Tuning a minibinder against a Rhodotorula prefoldin subunit

The target was a subunit of prefoldin, a chaperone that captures unfolded proteins, from the yeast Rhodotorula. Its binding site combined an exposed strand edge, an adjoining loop and a helical face where hydrophobic side chains sat among basic ones.

Target sequence: MDALAQPPHDRRQLHLRRDQTRALVDQHRDLAARLAQVHAAHKDGNTRMDVAVPLGVNFEAEGVVPDTSRVIVAAGLDDLFLDLELEHALVFVDKRTSILNQKLKTLDEHVARLEKEHDMVVKTLRTAFQLPDDDSKA

Starting binder, 63 residues: SSFFSPLAVYFKLKLLKELSPKERAEALKAAKEFYAEEDPEFAELLEEFAKKYARVKRKRISR

Predicted starting complex, target first:
Amino acid sequence: MDALAQPPHDRRQLHLRRDQTRALVDQHRDLAARLAQVHAAHKDGNTRMDVAVPLGVNFEAEGVVPDTSRVIVAAGLDDLFLDLELEHALVFVDKRTSILNQKLKTLDEHVARLEKEHDMVVKTLRTAFQLPDDDSKA
Amino acid sequence: SSFFSPLAVYFKLKLLKELSPKERAEALKAAKEFYAEEDPEFAELLEEFAKKYARVKRKRISR
Repeated sequence: MDALAQPPHDRRQLHLRRDQTRALVDQHRDLAARLAQVHAAHKDGNTRMDVAVPLGVNFEAEGVVPDTSRVIVAAGLDDLFLDLELEHALVFVDKRTSILNQKLKTLDEHVARLEKEHDMVVKTLRTAFQLPDDDSKA
Repeated sequence: SSFFSPLAVYFKLKLLKELSPKERAEALKAAKEFYAEEDPEFAELLEEFAKKYARVKRKRISR
């Protein structure tokens, strides 16, 4: 019985990885949209941006970015950051989003296959138990 | 497991230290090794942009 049900944590790990990748895609899409707005403002001559700075739970301060010509993007490691010109940051985020979308597509396909295999195992077990269990009078 | 939003860290560069050429090379090698198995395309993208376009920075140690 345990051998037939053995991959529930593998299923959970794959779903977790897919969900984490989806969250990264969403974060990078939001960043790309924000950078596109900053870039459009730059074309209109507006290089200053007002922002809300989170300071803690339900507490924000008003801040100002005095010059949006350069932005800082996380490199995916906690400690490493890239300081880029705005146009290069747009390209970087777009390329990374494309990479993440390709990874998400692969993970979605793997999740779908694993779910199909799981469903087939469950169906097989139900069929096997119905055959042996029919020797009871209930 | 938490990933910082890039916009949350771009304020005031006093929180970040620019890396020397030696520190940059070591950091990029470590990043390439970290990503090599699971995200080799990003490792290449990171190396390209760090070499050609970026000032590479690291979080200051602070309390």

The binder laid its third helix against target H88, F92 and R96, and paired its second strand with the backbone of target D79, F81 and D83. All structures and binding effects described here were computed, not measured. Each variant was built on the working design, meaning the best one so far. Residues belong to the binder unless marked as the target's.

The first variant combined V9I, E41K and R55K. V9 in the first helix grazed target I72, E41 in the third rested on target I99, and R55 paired with target D83 near target R70. Predicted affinity came out about even, and the starting design was kept. I9 reached target L35 and V71, while both lysines retained their predecessors' main contacts, which may explain the tolerance.

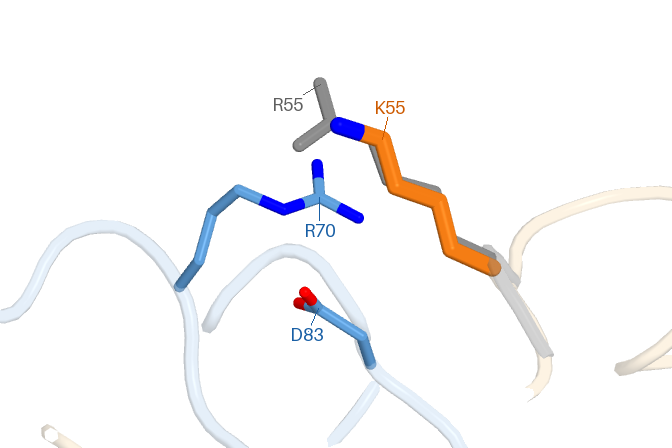
R55K beside target R70 and D83, with the old side chain gray, the new one orange and target residues blue. Each close-up shows one of several predicted models, with close polar atoms joined by dashes; the description keeps to bonds found in a majority of the models.

Y10E and R58P replaced a first-helix tyrosine touching target V65 and a second-strand arginine touching target D79. Once they were introduced, the predicted interaction weakened sharply. No reliable bound arrangement emerged. Proline may have distorted the strand, or glutamate may have suited the hydrophobic contact poorly.

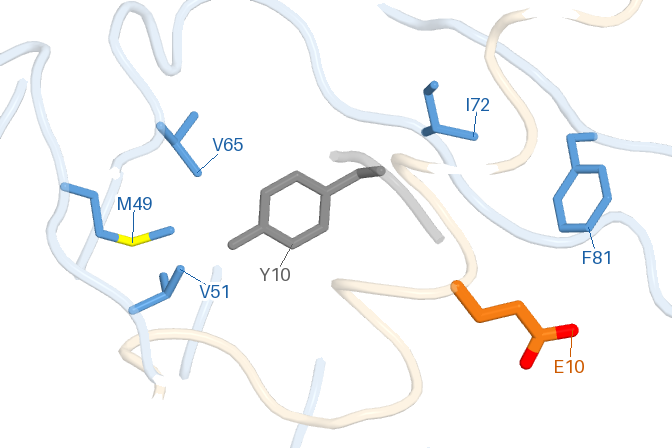
Y10E overlaid on the earlier pose, near target V65, I72 and F81.

E48R changed a third-helix residue that brushed target K95, and R55P changed the backbone partner of target D83. Together they greatly loosened modelled binding and left the binder's placement uncertain. Since lysine had been tolerated at position 55, a plausible cause was proline's ring, which restricts the backbone and removes its amide hydrogen.

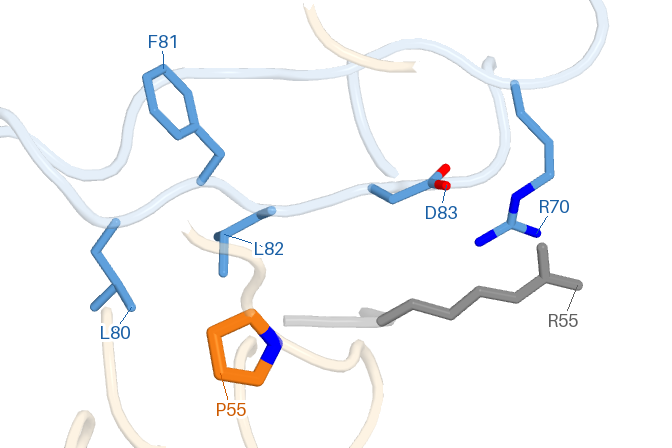
R55P overlaid on the earlier pose, near target R70, L82 and D83.

Y10E, F11W and A54M came next. Y10 and F11 lay against target V65 and V53, respectively, and the loop residue A54 nestled against target L82 and L84. Computed affinity fell far behind the working design's. With no dependable complex to inspect, crowding by the larger side chains and the charge at position 10 were only possible explanations.

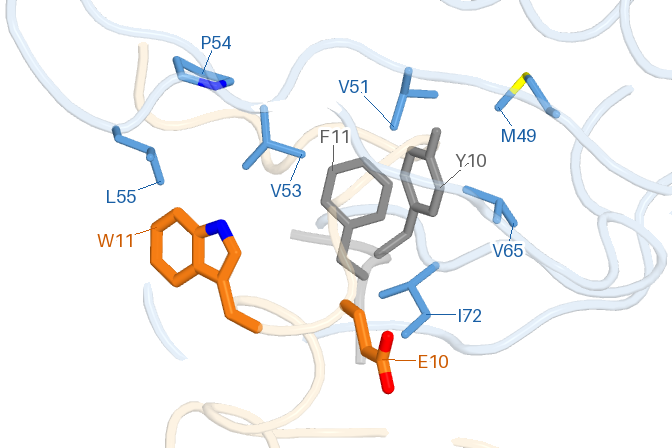
Y10E and F11W overlaid on the earlier pose, near target V53, L55 and V65.

F49H altered a third-helix ring seated on target H88, V91 and F92, while R58H altered the neighbour of target D79. With both in place, the predicted interaction became much weaker, and the binder could not be placed with confidence. Histidine is smaller and more polar than phenylalanine, so it probably suited that largely hydrophobic patch less well.

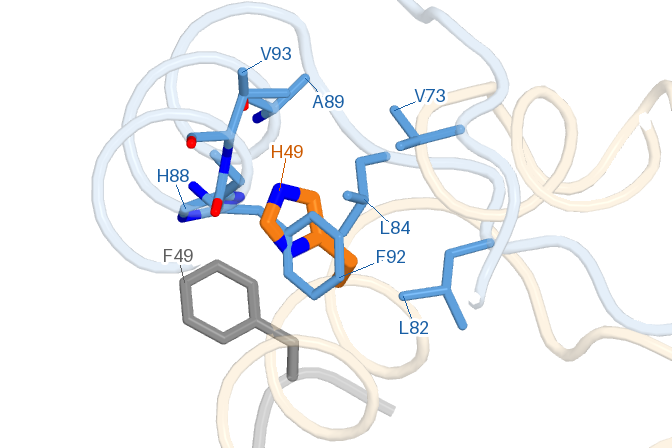
F49H overlaid on the earlier pose, near target L84, H88 and F92.

F3Y and A54K changed two loop residues, F3 on target A74 and A54 on target L82 and L84. The pair loosened predicted binding severely. Y3 only skimmed target L77 and D78, and K54 found no lasting partner, although F49 and Y53 now met target L84. A long, charged lysine seemed a poor replacement for a methyl group beside leucines.

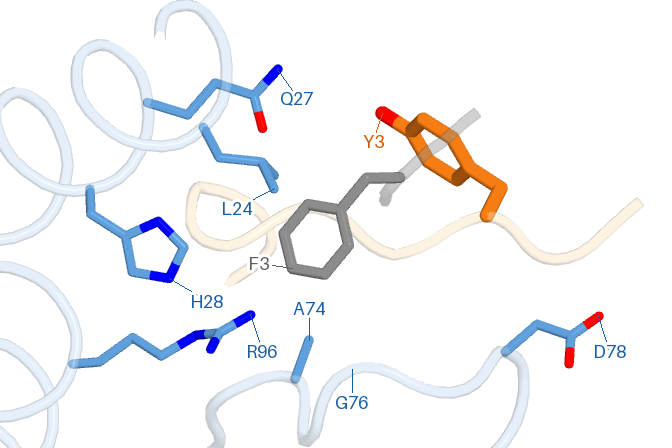
F3Y with target A74, G76 and D78.

Y10R and R58H revisited the residues touching target V65 and D79. Expected affinity came out behind that of the working design. H58 still lay against target D79, but R10 had no stable contact, and A27 in the second helix left target L80. Losing the tyrosine's packing may have been the greater cost.

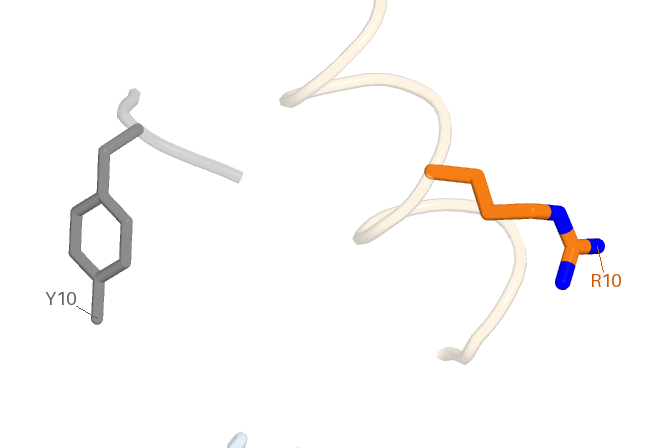
Y10R with the old binder overlaid on the new pose and no target residue close enough to draw.

Another variant joined L7W, F11L and L45R. L7 in the first helix had no regular partner, F11 touched target V53, and L45 in the third helix sat among target F92, K95, R96 and I99. After these substitutions, the modelled interaction weakened greatly. No trustworthy pose resulted, but an arginine at position 45 would likely have been repelled by its basic neighbours on the target.

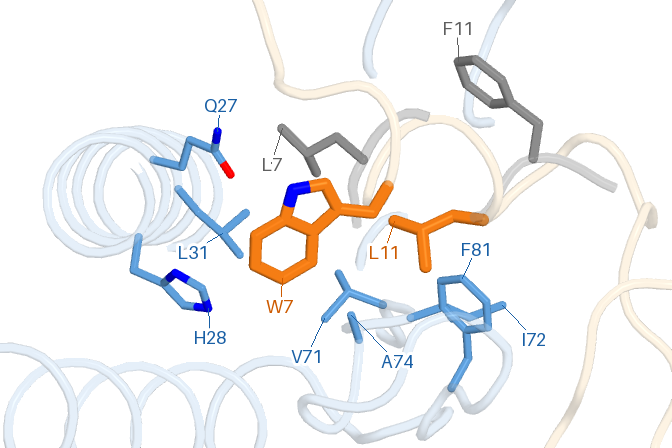
L7W and F11L with target L31, I72 and F81.

F11Y and A27D changed residues touching target V53 and L80, and K57P replaced a lysine that paired with the backbone of target F81 and formed a salt bridge with target D83. The set made predicted binding far looser. The binder shifted, and despite gains elsewhere, all three new residues made only glancing contact. Proline could not supply the salt bridge and probably disrupted the strand pairing too.

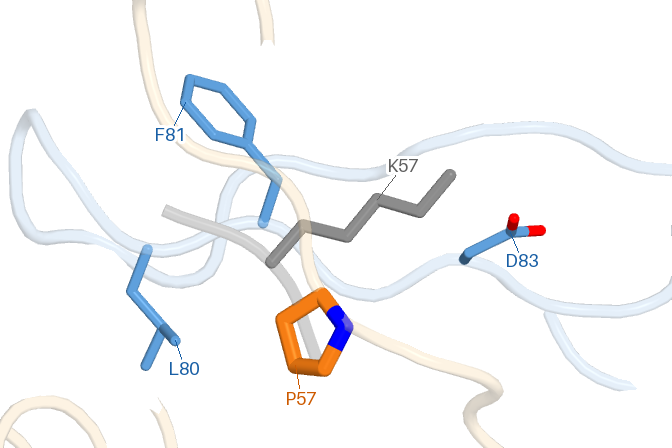
K57P with target L80, F81 and D83.

E18N, V56P and R58G involved both binder strands. E18 had no consistent contact, while V56 touched target L80 and R58 touched target D79. Predicted affinity trailed by a wide margin, with no well-defined complex. Proline and glycine both tend to destabilize strands, so the pairing edge may have lost its shape.

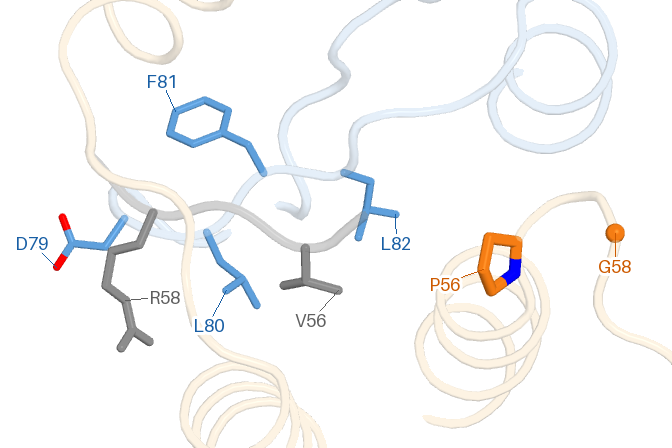
V56P and R58G overlaid on the earlier pose, along target D79 to L82.

F42E and L45R changed residues a helical turn apart, both resting on target F92 and R96, with F42 also touching target A75. Once both were made, the computed interaction weakened drastically. The bound geometry was unresolved, though burying two charges against a phenylalanine would be expected to be costly.

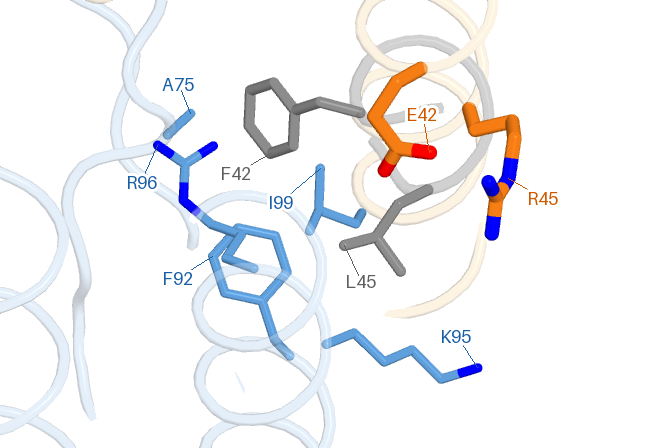
F42E and L45R with target A75, F92, K95, R96 and I99.

L19E changed a loop residue that grazed target L80, and E38D shortened a second-helix residue that grazed target K103. These substitutions loosened predicted binding by a large amount. E19 had no persistent contact, and D38 kept its faint one. Such small contact changes did not explain the loss.

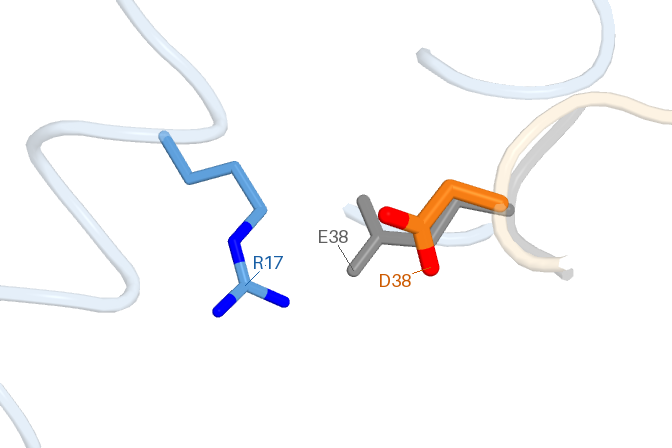
E38D with target R17.

F4L altered a loop residue with no settled partner, while L16W enlarged a first-strand residue lying on target I72 and F81. Modelled affinity came out lower than the working design's. W16 kept both partners, but the binder shifted, L13 left target I72, and Y35 lost its hydrogen bond to target A75. The bulky indole may have displaced the binder.

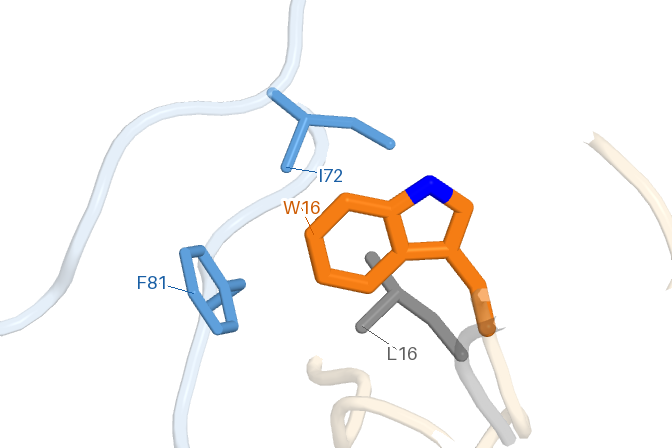
L16W with target I72 and F81.

L19K, L45A and K59Y affected a light contact with target L80, the leucine seated on target F92, and the backbone partner of target D79. With these introduced, the predicted interaction was far weaker, and no convincing pose remained. Alanine may have left a hollow at position 45, suggesting that hydrophobic bulk mattered there as well as charge.

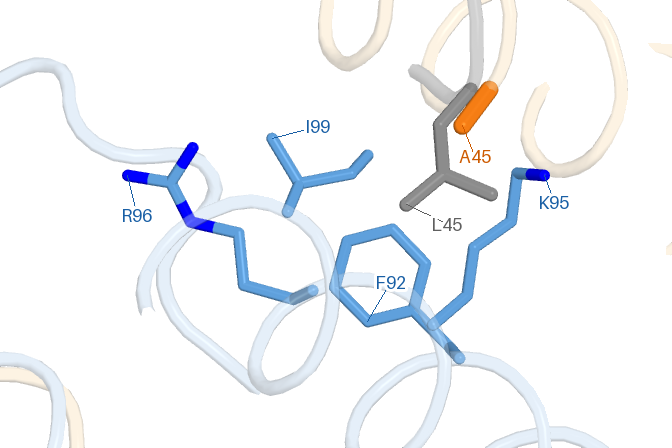
L45A with target F92, K95, R96 and I99.

Y10H, F11Q and A54I replaced the rings on target V65 and V53 and the alanine on target L82 and L84. In the working design, they loosened computed binding greatly. H10 and Q11 barely reached the target, and I54 kept only target L84. New salt bridges from E48 to target K95 and from R55 to target D83 apparently could not offset the lost hydrophobic packing.

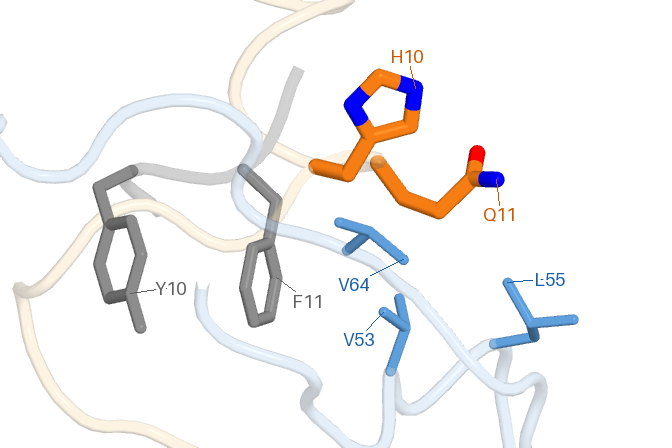
Y10H and F11Q near target V53, L55 and V64, with the old binder overlaid on the new pose.

L13T, F42Y and L46I were tried together. L13 in the first helix touched target I72. In the third helix, F42 lay on target A75, F92 and R96, and L46 on target A75 and L82. Predicted affinity came out ahead, and this variant became the working design.

Y42 kept the ring's packing and added hydrogen bonds to target R96 and the backbone of target A75, which Y35 no longer bonded. The binder shifted, bringing F49 onto target L84 and D39 into a salt bridge with target K103. Because T13 and I46 both lost contact area, the tyrosine hydroxyl was a plausible source of the gain, though it was never tested alone.

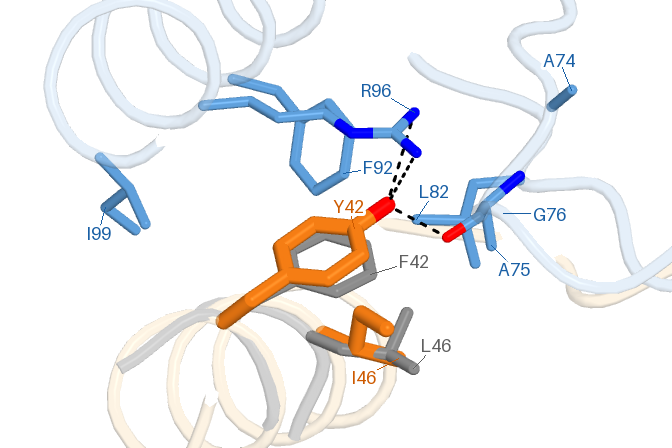
F42Y and L46I with target A75, L82, F92 and R96.

On that background, L19M and D39Q changed two loop residues, one brushing target L80 and the other paired with target K103. Once they were introduced, the predicted interaction strengthened, and both were carried forward. Q39 exchanged the salt bridge for a hydrogen bond to target R96, while M19 lightly touched target D79 and L80. I46 settled onto target A75, and V56 left target L80. Glutamine's longer reach may have helped, but its effect could not be separated from the methionine's.

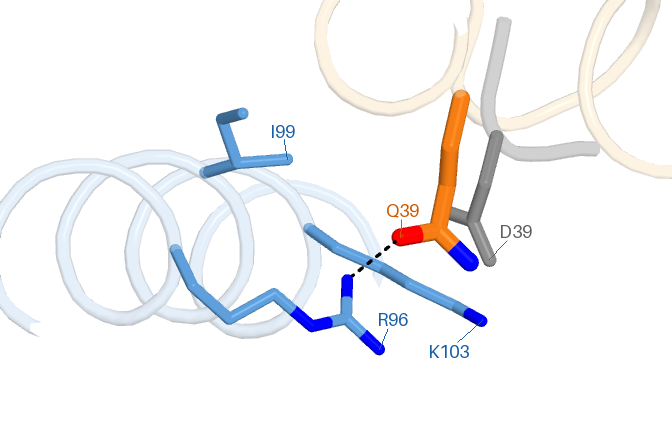
D39Q with target R96, I99 and K103.

That variant was the best design overall, predicted to bind better than the start and carrying L13T, L19M, D39Q, F42Y and L46I.

Final sequence: SSFFSPLAVYFKTKLLKEMSPKERAEALKAAKEFYAEEQPEYAELIEEFAKKYARVKRKRISR

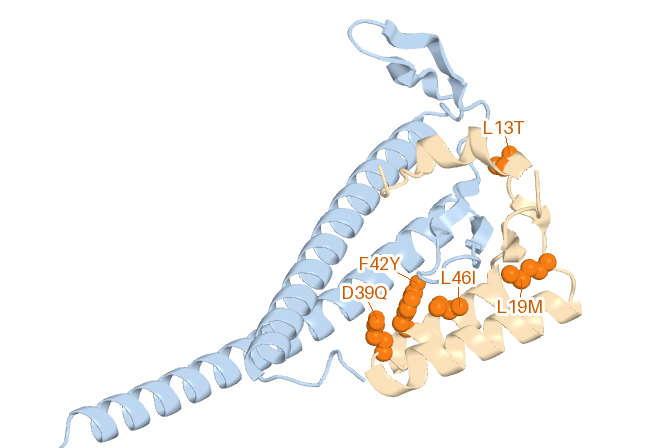
The final complex, with the target pale blue, the binder pale orange and side chains that differ from the start as orange spheres.

The predictions favored a hydrophobic helix face over target F92, with leucine at position 45, phenylalanine at 49 and an aromatic ring at 42. In the best design, Y42 and Q39 added neutral hydrogen-bonding groups beside target R96. Around this core, L16 covered target I72 and F81, F34 and Y35 met target L77, and a small A54 fitted against target L82 and L84. The predictions also favored an intact strand from positions 55 to 59, with basic K57 and R58 facing target D83 and D79.

They disfavored variants with proline in that strand, charge at 19, 42 or 45, alanine at 45, histidine at 49, larger residues at 16 or 54, or replacements for Y10 and F11. Since every variant combined substitutions, these preferences were inferred from patterns. Overall, predicted binding improved when new polar contacts accompanied a preserved hydrophobic core and a paired strand.